The target is a DUF7684 family protein from an unclassified Pseudomonas: MMEKCKNGRILLVTDVEYLEEGLGFGWVPYVVLITAYSKPSVEGVVLCKLVNMLLGRGAKSFICAGPFSEALHDEIDRVIYERCEYFHAEEELEVTTTYHDDEPVDDVVGYFVYGASIPDTKSGGLLAIIGEGGQEVRDCLNKYVTKDALK

The starting binder is a 122-residue nanobody: QVQLVESGGGLVQAGGSLRLSCAASGLTFSDAIMGWFRQAPGKEREFVAAIDLVDFTFYADSVKGRFTISRDNSKNTQYLQMNSLKPEDTAVYYCAAQDLLRRSSDDYFDYWGQGTQVTVSS

Folding the sequences together gives this model.
Amino acid sequence: MMEKCKNGRILLVTDVEYLEEGLGFGWVPYVVLITAYSKPSVEGVVLCKLVNMLLGRGAKSFICAGPFSEALHDEIDRVIYERCEYFHAEEELEVTTTYHDDEPVDDVVGYFVYGASIPDTKSGGLLAIIGEGGQEVRDCLNKYVTKDALK
Amino acid sequence: QVQLVESGGGLVQAGGSLRLSCAASGLTFSDAIMGWFRQAPGKEREFVAAIDLVDFTFYADSVKGRFTISRDNSKNTQYLQMNSLKPEDTAVYYCAAQDLLRRSSDDYFDYWGQGTQVTVSS
């Protein structure tokens, strides 16, 4: 379900199991937040499919949060590199990835909602993929949405 | 076991068109990235086109505007429409697939077809 942030940006919050049903065309380019609080959240098979889907849908920034976020970040970079190398997809070199394994959750979520920008718009879509152990991030995101969207 | 079978190759005069097909078994296209490569005699195999699982497409510079990749997931088949063919397009064309649910090797593409010959006469 799409929600509206207090800054006017459109946010979709989902988990890995229901991601395909949530992906759409309406709010590209995407800034993506992915939590990595459990080790299975970084396993290659599901992650590889996920990252390829997001890149094909126009994801431009990946923000990885949690204790395993460096490994998640590195895997996303590997997928981007492979697409650039094998498909000559040079535009994907502009996709940014960051990891945040030792920051307060509020700082990372604030960066996701306000700080991460897409070159052509401040109103680009926000996608948060909350895995197991990511409840603190999910709770923090609620501070940034209007209550009207939650009804 | 995965099998990729190309068809539609043949002899065509320069300026003509061909449509290649690649049917897959043992692989679900909605979980895969599909591609076409080609190899001319005495040359290394080179990338031609790819289509990802959300239908985003990639093309080598040498074929942009002339070739179109597509797929039909209900038939587990991908296609390469080749228009405005040139003698330089003469090669064996290979279908390739990366199954995103099964990583198996060092190559980006895990599965390859046997190839189909395309010959463009001047």
């Amino acid at each position: 379900m799409m929600e509206k942030c207090k800054n006017g940006r459109i946010l979709l919050v989902t988990d890995v199991e229901y991601l395909e049903e949530g992906l759409g065309f309406g709010w590209v380019p995407y800034v993506v937040l992915i939590t990595a609080y459990s080790k299975p959240s970084v396993e290659g098979v599901v992650l590889c499919k996920l990252v390829n889907m997001l890149l094909g849908r126009g994801a431009k920034s990946f923000i990885c949060a949690g204790p395993f976020s460096e490994a998640l970040h590195d895997e996303i970079d590997r997928v981007i590199y492979e697409r650039c190398e094998y498909f000559h997809a040079e535009e994907e070199l502009e996709v940014t990835t960051t990891y945040h394994d030792d920051e307060p959750v509020d700082d990372v979520v604030g960066y996701f909602v306000y700080g991460a920008s897409i070159p052509d718009t401040k109103s680009g879509g926000l996608l948060a993929i909350i895995g197991e152990g990511g409840q603190e991030v999910r709770d923090c995101l609620n501070k940034y949405v209007t209550k009207d969207a939650l009804k | 076991q995965v099998q990729l079978v190309e068809s539609g190759g043949g002899l065509v005069q320069a300026g003509g068109s061909l449509r290649l097909s690649c049917a897959a078994s043992g692989l679900t296209f909605s979980d895969a990235i599909m591609g076409w490569f080609r190899q001319a005699p005495g040359k290394e195999r080179e990338f031609v086109a790819a289509i990802d699982l959300v239908d985003f497409t990639f093309y080598a510079d040498s074929v942009k505007g002339r070739f179109t990749i597509s797929r039909d997931n209900s038939k587990n088949t991908q296609y390469l429409q080749m228009n405005s063919l040139k003698p330089e397009d003469t090669a064996v064309y290979y279908c390739a697939a990366q199954d995103l649910l099964r990583r198996s090797s060092d190559d980006y593409f895990d599965y390859w077809g046997q190839g189909t010959q395309v010959t463009v006469s001047s």

The site is mostly helical. One stretch of the target presents Val45, Lys49, Asn52, Met53, Gly56 and Arg57, and another presents Glu82, Arg83, Tyr86 and Phe87, followed by a loop holding His88 and Ala89. Several binder side chains gather around Phe87. The binder also makes three salt bridges, from its Asp31, Asp52 and Arg103 to the target's Lys49, Arg83 and Glu82 respectively. Numbering runs sequentially along each chain, with no antibody scheme.

Nothing here has been measured: every structure and every effect on binding is a model's prediction. Each mutant is built on the incumbent, the best design so far, and compared with it.

## Ile33 to Val

With Ile33 changed to Val in CDR1, binding is expected to fall far below that of the starting design. Ile33 rests against the target's Asn52 and Phe87, while the mutant cannot be placed on the target reliably. Valine is just one carbon smaller, so a close fit may matter here. Ile33 stays.

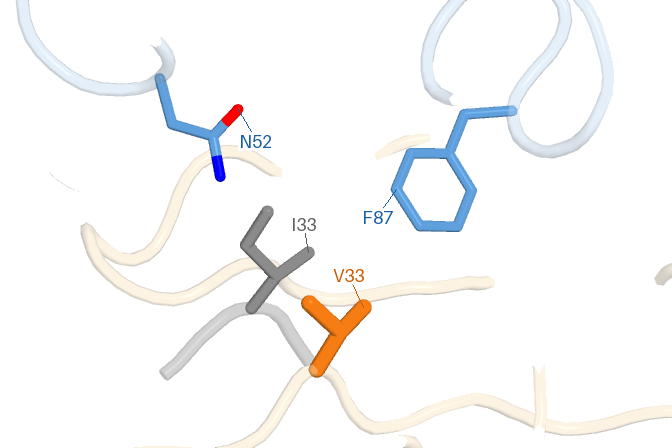
Ile33 to Val beside the target's Asn52 and Phe87, with the old side chain in gray, the new one in orange and target residues in blue. Dashes in these pictures mark polar contacts in a single prediction; a bond that most other predictions lack is treated as absent in the text.

## Phe56 to His

If Phe56 in CDR2 becomes His, the incumbent is predicted to be outperformed. The phenylalanine lies against the target's Gly56, whereas histidine only grazes Gly56, Arg83 and Glu92. No firm new contact explains the gain, though a smaller, polar ring may suit these charged surroundings. The His56 mutant becomes the incumbent.

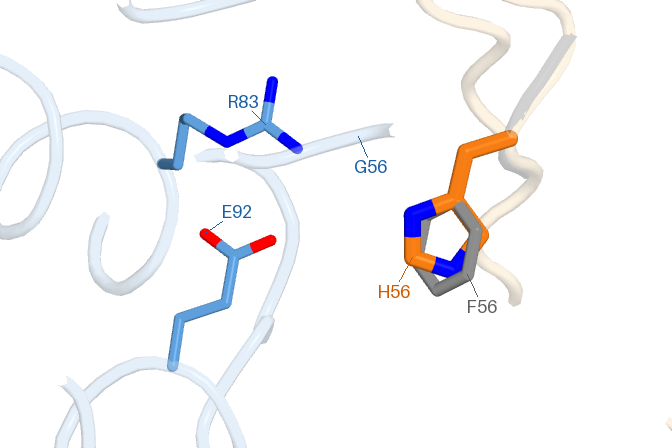
Phe56 to His, with the target's Gly56, Arg83 and Glu92.

## Leu53 to Ile and Tyr108 to Phe

Predicted binding with Leu53 to Ile and Tyr108 to Phe holds about steady. In CDR2, Leu53 touches the target's Met53, and isoleucine reaches Lys49 as well. In CDR3, Phe108 keeps the tyrosine's contacts with the target's Glu82, Tyr86 and Phe87. The hydroxyl looks dispensable, although the two changes could be offsetting each other. Neither is kept.

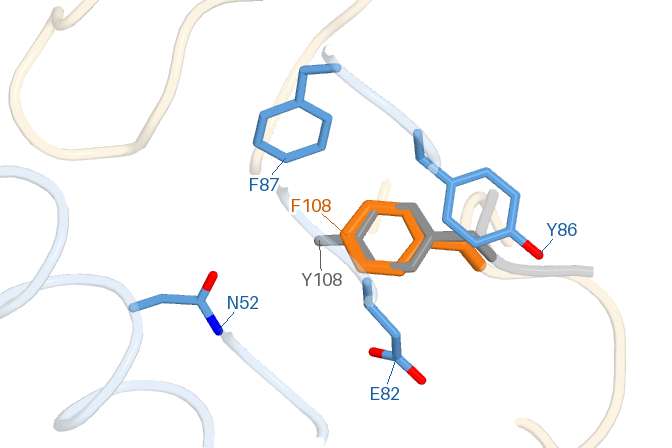
Tyr108 to Phe, with the target's Asn52, Glu82, Tyr86 and Phe87.

## His56 to Asn

His56 to Asn, applied to the incumbent, yields a roughly equivalent binder in the model. Asparagine replaces histidine's glancing contacts by settling against the target's Gly56 and hydrogen bonding to its backbone. Meanwhile, the binder's Val54 loses touch with the target's Met53, which may cancel any benefit. Either polar residue seems acceptable, and His56 remains.

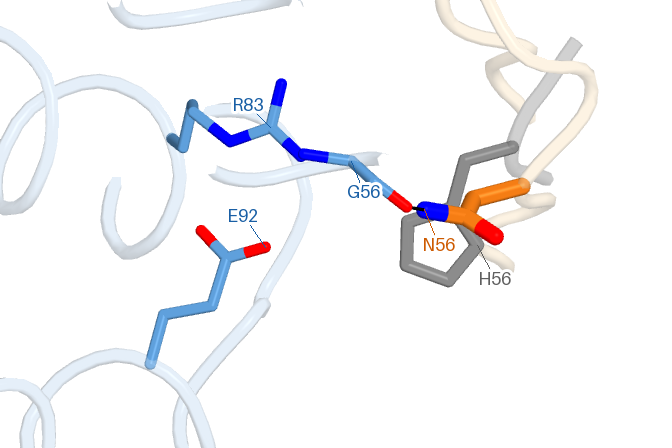
His56 to Asn, with the target's Gly56, Arg83 and Glu92.

## Arg102 to Trp

Arg102 to Trp, in CDR3, is predicted to disfavor complex formation. Both side chains merely brush the target's Val45, so the contacts do not explain the decline. Tryptophan may add a large hydrophobic surface with little to bury it against. Arg102 is retained.

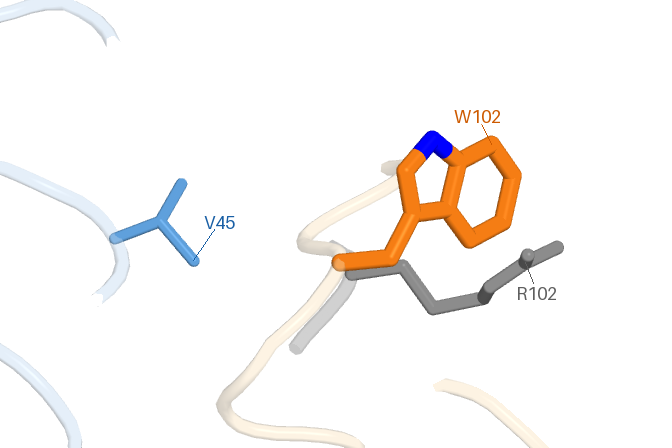
Arg102 to Trp, with the target's Val45.

## Leu53 to Tyr

Leu53 to Tyr renders the binder far less potent in the prediction. Leucine sits against the target's Met53, but with tyrosine no convincing complex emerges. Since isoleucine was accommodated here earlier, the long, rigid ring may simply be too big for this spot on the helix. The change is dropped.

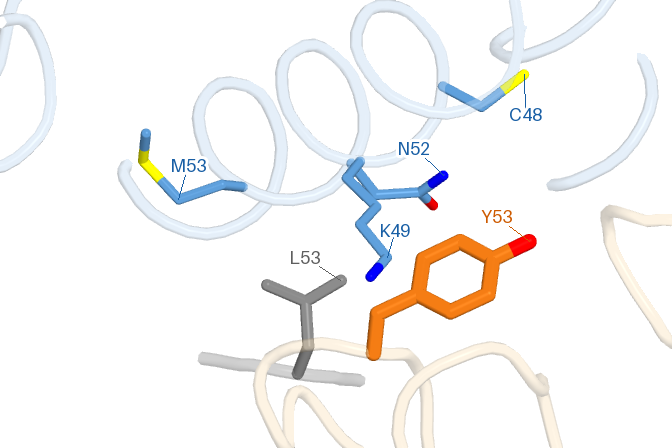
Leu53 to Tyr, with the target's Cys48, Lys49, Asn52 and Met53.

## Leu101 to Asp

Once Leu101 in CDR3 becomes Asp, binding is expected to decrease relative to the incumbent. Leucine leans on the target's Val45 and Lys49, and aspartate hardly reaches either. An acid near a lysine can look attractive, but no salt bridge forms, and the lost hydrophobic packing probably accounts for the cost. Leu101 stays.

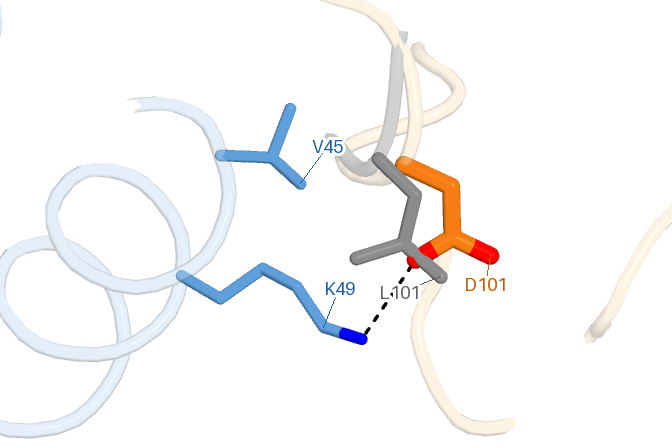
Leu101 to Asp, with the target's Val45 and Lys49.

## Leu53 to Ile and Phe109 to Met

If Leu53 to Ile and Phe109 to Met go ahead together, the mutant is predicted to outperform the incumbent. Ile53 again adds the target's Lys49 to its contact with Met53. In CDR3, Met109 takes over the packing against the target's Phe87, where a flexible chain may fit more easily than a ring. The binder's Arg103 also no longer sits close to the target's Arg78, a like charge.

Neither change is tested alone, so the credit belongs to the pair. Both carry forward.

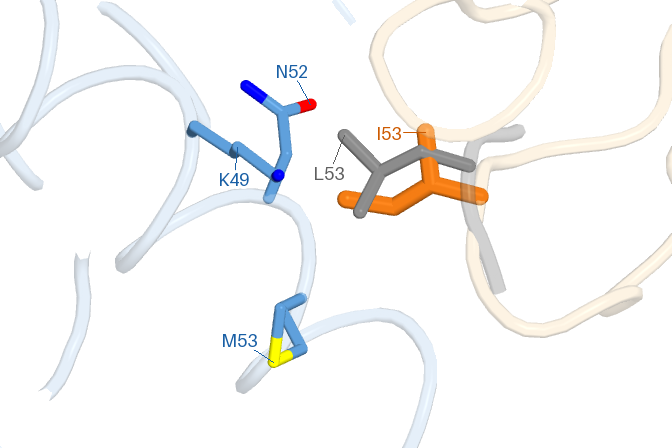
Leu53 to Ile, with the target's Lys49, Asn52 and Met53.

## Ser105 to Lys

Modelled binding with Ser105 to Lys stays about level. Neither residue makes a lasting contact with the target from this CDR3 position. Elsewhere, the binder's Leu101 picks up the target's Val45, while Arg103 is once more near the target's Arg78. These shifts may balance out, and the incumbent keeps Ser105.

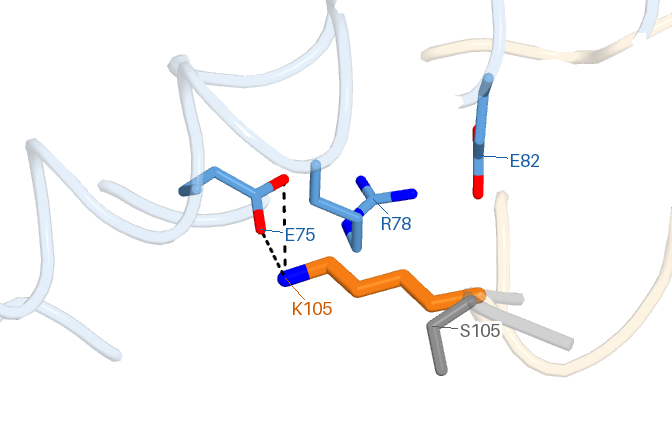
Ser105 to Lys, with the target's Glu75, Arg78 and Glu82.

## Val54 to Leu and Phe58 to Tyr

Val54 to Leu and Phe58 to Tyr, applied together in CDR2, yield a much looser predicted binder. In the incumbent, Val54 nestles against the target's Met53, Gly56 and Arg57, and Phe58 against Phe87 and Ala89. The mutant has no dependable binding arrangement. Both changes add bulk at packed positions, so crowding is plausible, but either or both could be responsible. Neither is adopted.

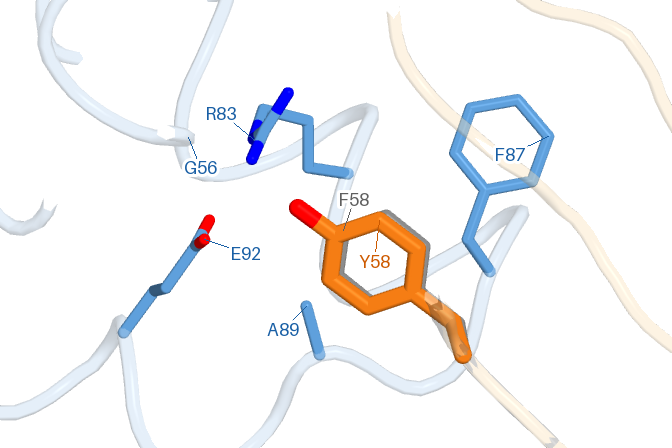
Phe58 to Tyr laid onto the incumbent's pose, with the target's Gly56, Arg83, Phe87, Ala89 and Glu92.

## Leu100 to Phe

Leu100 to Phe, in CDR3, is expected to disfavor complex formation strongly. Leucine fits against the target's Lys49 and Asn52, while the mutant finds no well-defined place on the target. A broad, flat ring may not fit the space that leucine occupies. The incumbent stands.

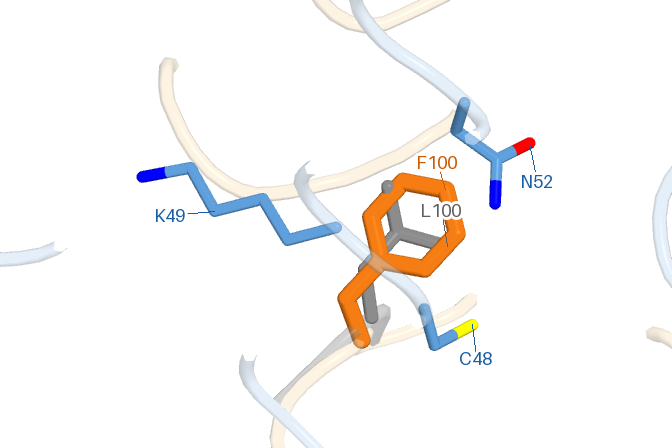
Leu100 to Phe laid onto the incumbent's pose, with the target's Cys48, Lys49 and Asn52.

## Leu100 to Ile

Leu100 to Ile renders the binder less potent in the model. Isoleucine keeps the contacts with the target's Lys49 and Asn52, and the binder's Leu101 gains Val45, but the binder's Ile53 loses Lys49. Isoleucine is the same size as leucine and branches closer to the backbone, which may disturb neighboring packing. Together with the phenylalanine result, this suggests that shape matters as well as size. Leu100 stays.

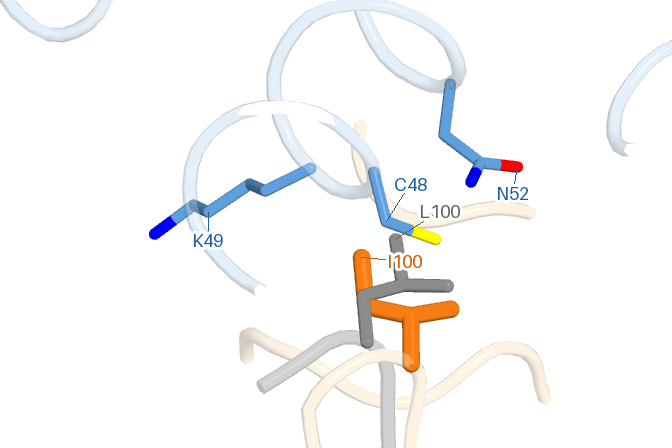
Leu100 to Ile, with the target's Cys48, Lys49 and Asn52.

## Tyr108 to Arg

Once Tyr108 becomes Arg, binding is expected to increase over the incumbent's. By this stage the tyrosine packs only against the target's Tyr86, and arginine does the same, so the contacts alone do not explain the gain. Arginine can lie along an aromatic ring, and its charge may suit the target's nearby acidic residues, though no new salt bridge appears. Arg108 joins the incumbent.

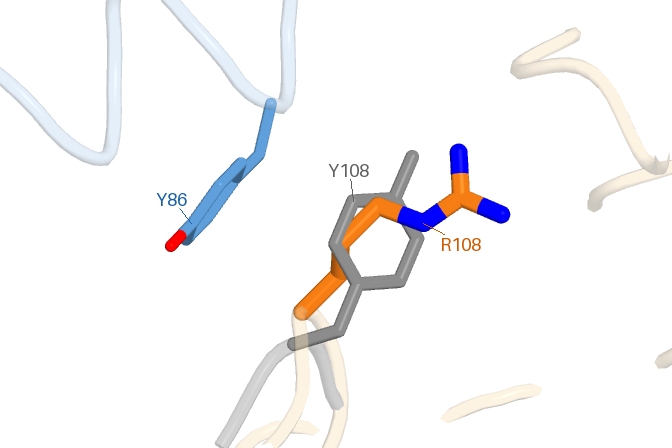
Tyr108 to Arg, with the target's Tyr86.

## Asp31 to Lys and Arg103 to Ile

If Asp31 to Lys and Arg103 to Ile are both made, the incumbent is predicted to remain by far the better binder. The original residues form salt bridges to the target's Lys49 and Glu82, and the mutant has no trustworthy placement. One change would put a positive charge beside a lysine, and the other would deprive a glutamate of its partner. Their costs cannot be separated, and both are discarded.

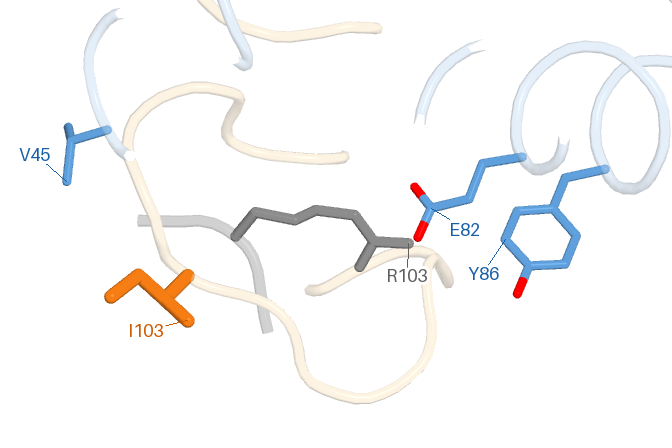
Arg103 to Ile laid onto the incumbent's pose, with the target's Val45, Glu82 and Tyr86.

## Phe58 to Ile

Predicted binding with Phe58 to Ile worsens sharply. Isoleucine keeps the contact with the target's Ala89 but loses Phe87. The binder's Met109 also comes off Phe87, and its Leu100 and Leu101 both lose Lys49. The ring at position 58 seems to help seat the binder across both helical stretches, and it stays.

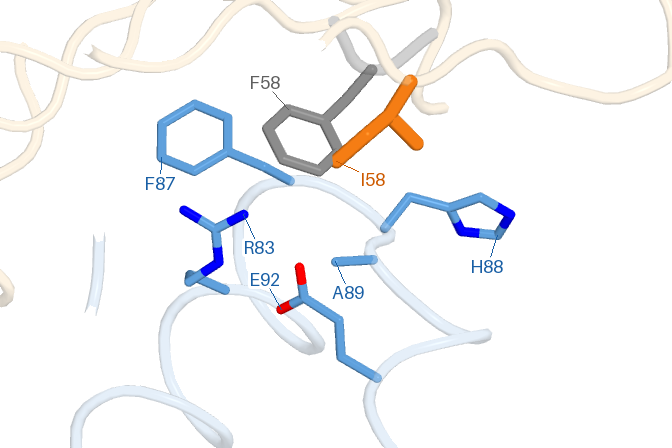
Phe58 to Ile, with the target's Arg83, Phe87, His88, Ala89 and Glu92.

## Gln98 to Leu

Gln98 to Leu, applied to CDR3, yields a far looser binder in the model. Both residues touch the target's Phe87, and the binder's Leu101 even gains Val45. However, the binder's Arg103 loses its salt bridge to Glu82, and Arg108 leaves Tyr86. Glutamine's polar end may help hold the loop in the shape these arginines need. Gln98 is retained.

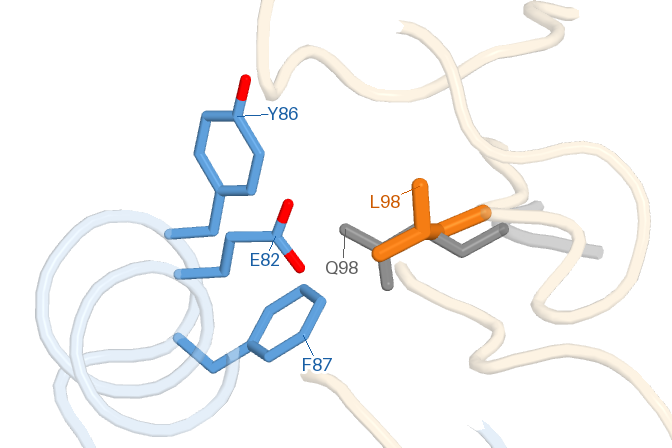
Gln98 to Leu, with the target's Glu82, Tyr86 and Phe87.

## Val54 to Leu and Phe58 to Tyr, with Arg108 present

Val54 to Leu and Phe58 to Tyr, now made on the incumbent carrying Arg108, are predicted to disfavor complex formation heavily. As before, valine's contacts with the target's Met53, Gly56 and Arg57 and phenylalanine's with Phe87 and Ala89 give way to an unresolved complex. Arg108 does not rescue the pair, and the incumbent is unchanged.

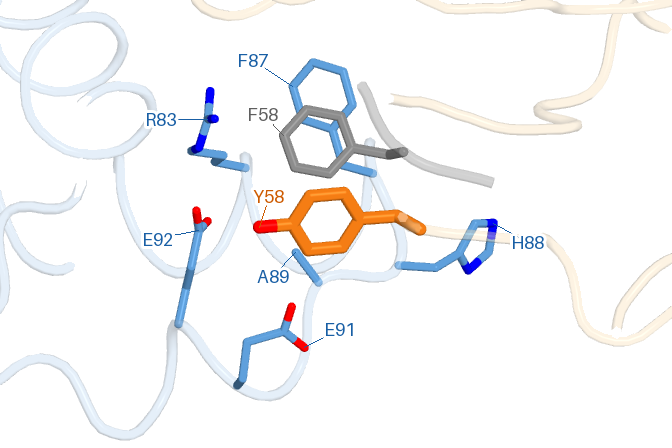
Phe58 to Tyr, with the target's Arg83, Phe87, His88, Ala89, Glu91 and Glu92.

## What this target wants

The best design carries Leu53 to Ile, Phe56 to His, Tyr108 to Arg and Phe109 to Met. It is predicted to bind far better than the start, with a confidently modelled interface.

Its sequence is: QVQLVESGGGLVQAGGSLRLSCAASGLTFSDAIMGWFRQAPGKEREFVAAIDIVDHTFYADSVKGRFTISRDNSKNTQYLQMNSLKPEDTAVYYCAAQDLLRRSSDDRMDYWGQGTQVTVSS

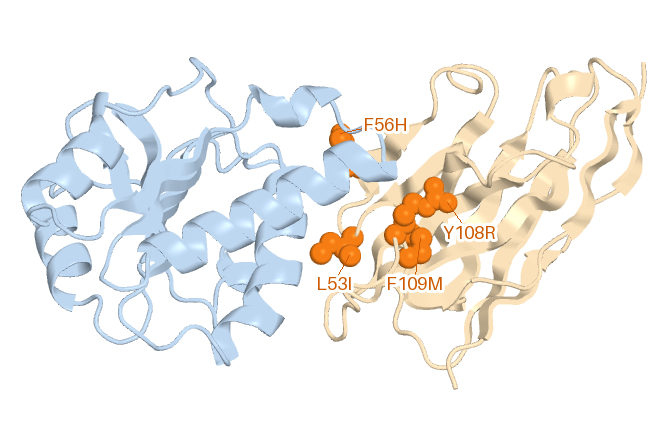
The final complex, with the target in pale blue, the binder in pale orange and the side chains that differ from the start as orange spheres.

The predictions favor a binder that surrounds the target's Phe87, here with Ile33, Phe47, Ala50, Phe58, Gln98 and Met109. Of these, position 33 seems to need isoleucine's length, 58 a phenylalanine ring and 98 glutamine's polar end. Along the target's helix from Cys48 to Arg57, they favor aliphatic side chains of the right shape: the binder's Ile53, Val54, Leu100 and Leu101.

The favored design also keeps the salt bridges from its Asp31, Asp52 and Arg103 to the target's Lys49, Arg83 and Glu82, though none is tested alone. A modestly sized polar residue suits binder position 56, and arginine at 108 suits the target's Tyr86.

The predictions argue against aromatic rings at binder positions 53, 100 and 102, an acid at 101, enlarging 54 and 58 together, and giving up the bridges at 31 and 103 together. Even conservative swaps, such as Val at 33 or Ile at 100, are expected to weaken binding.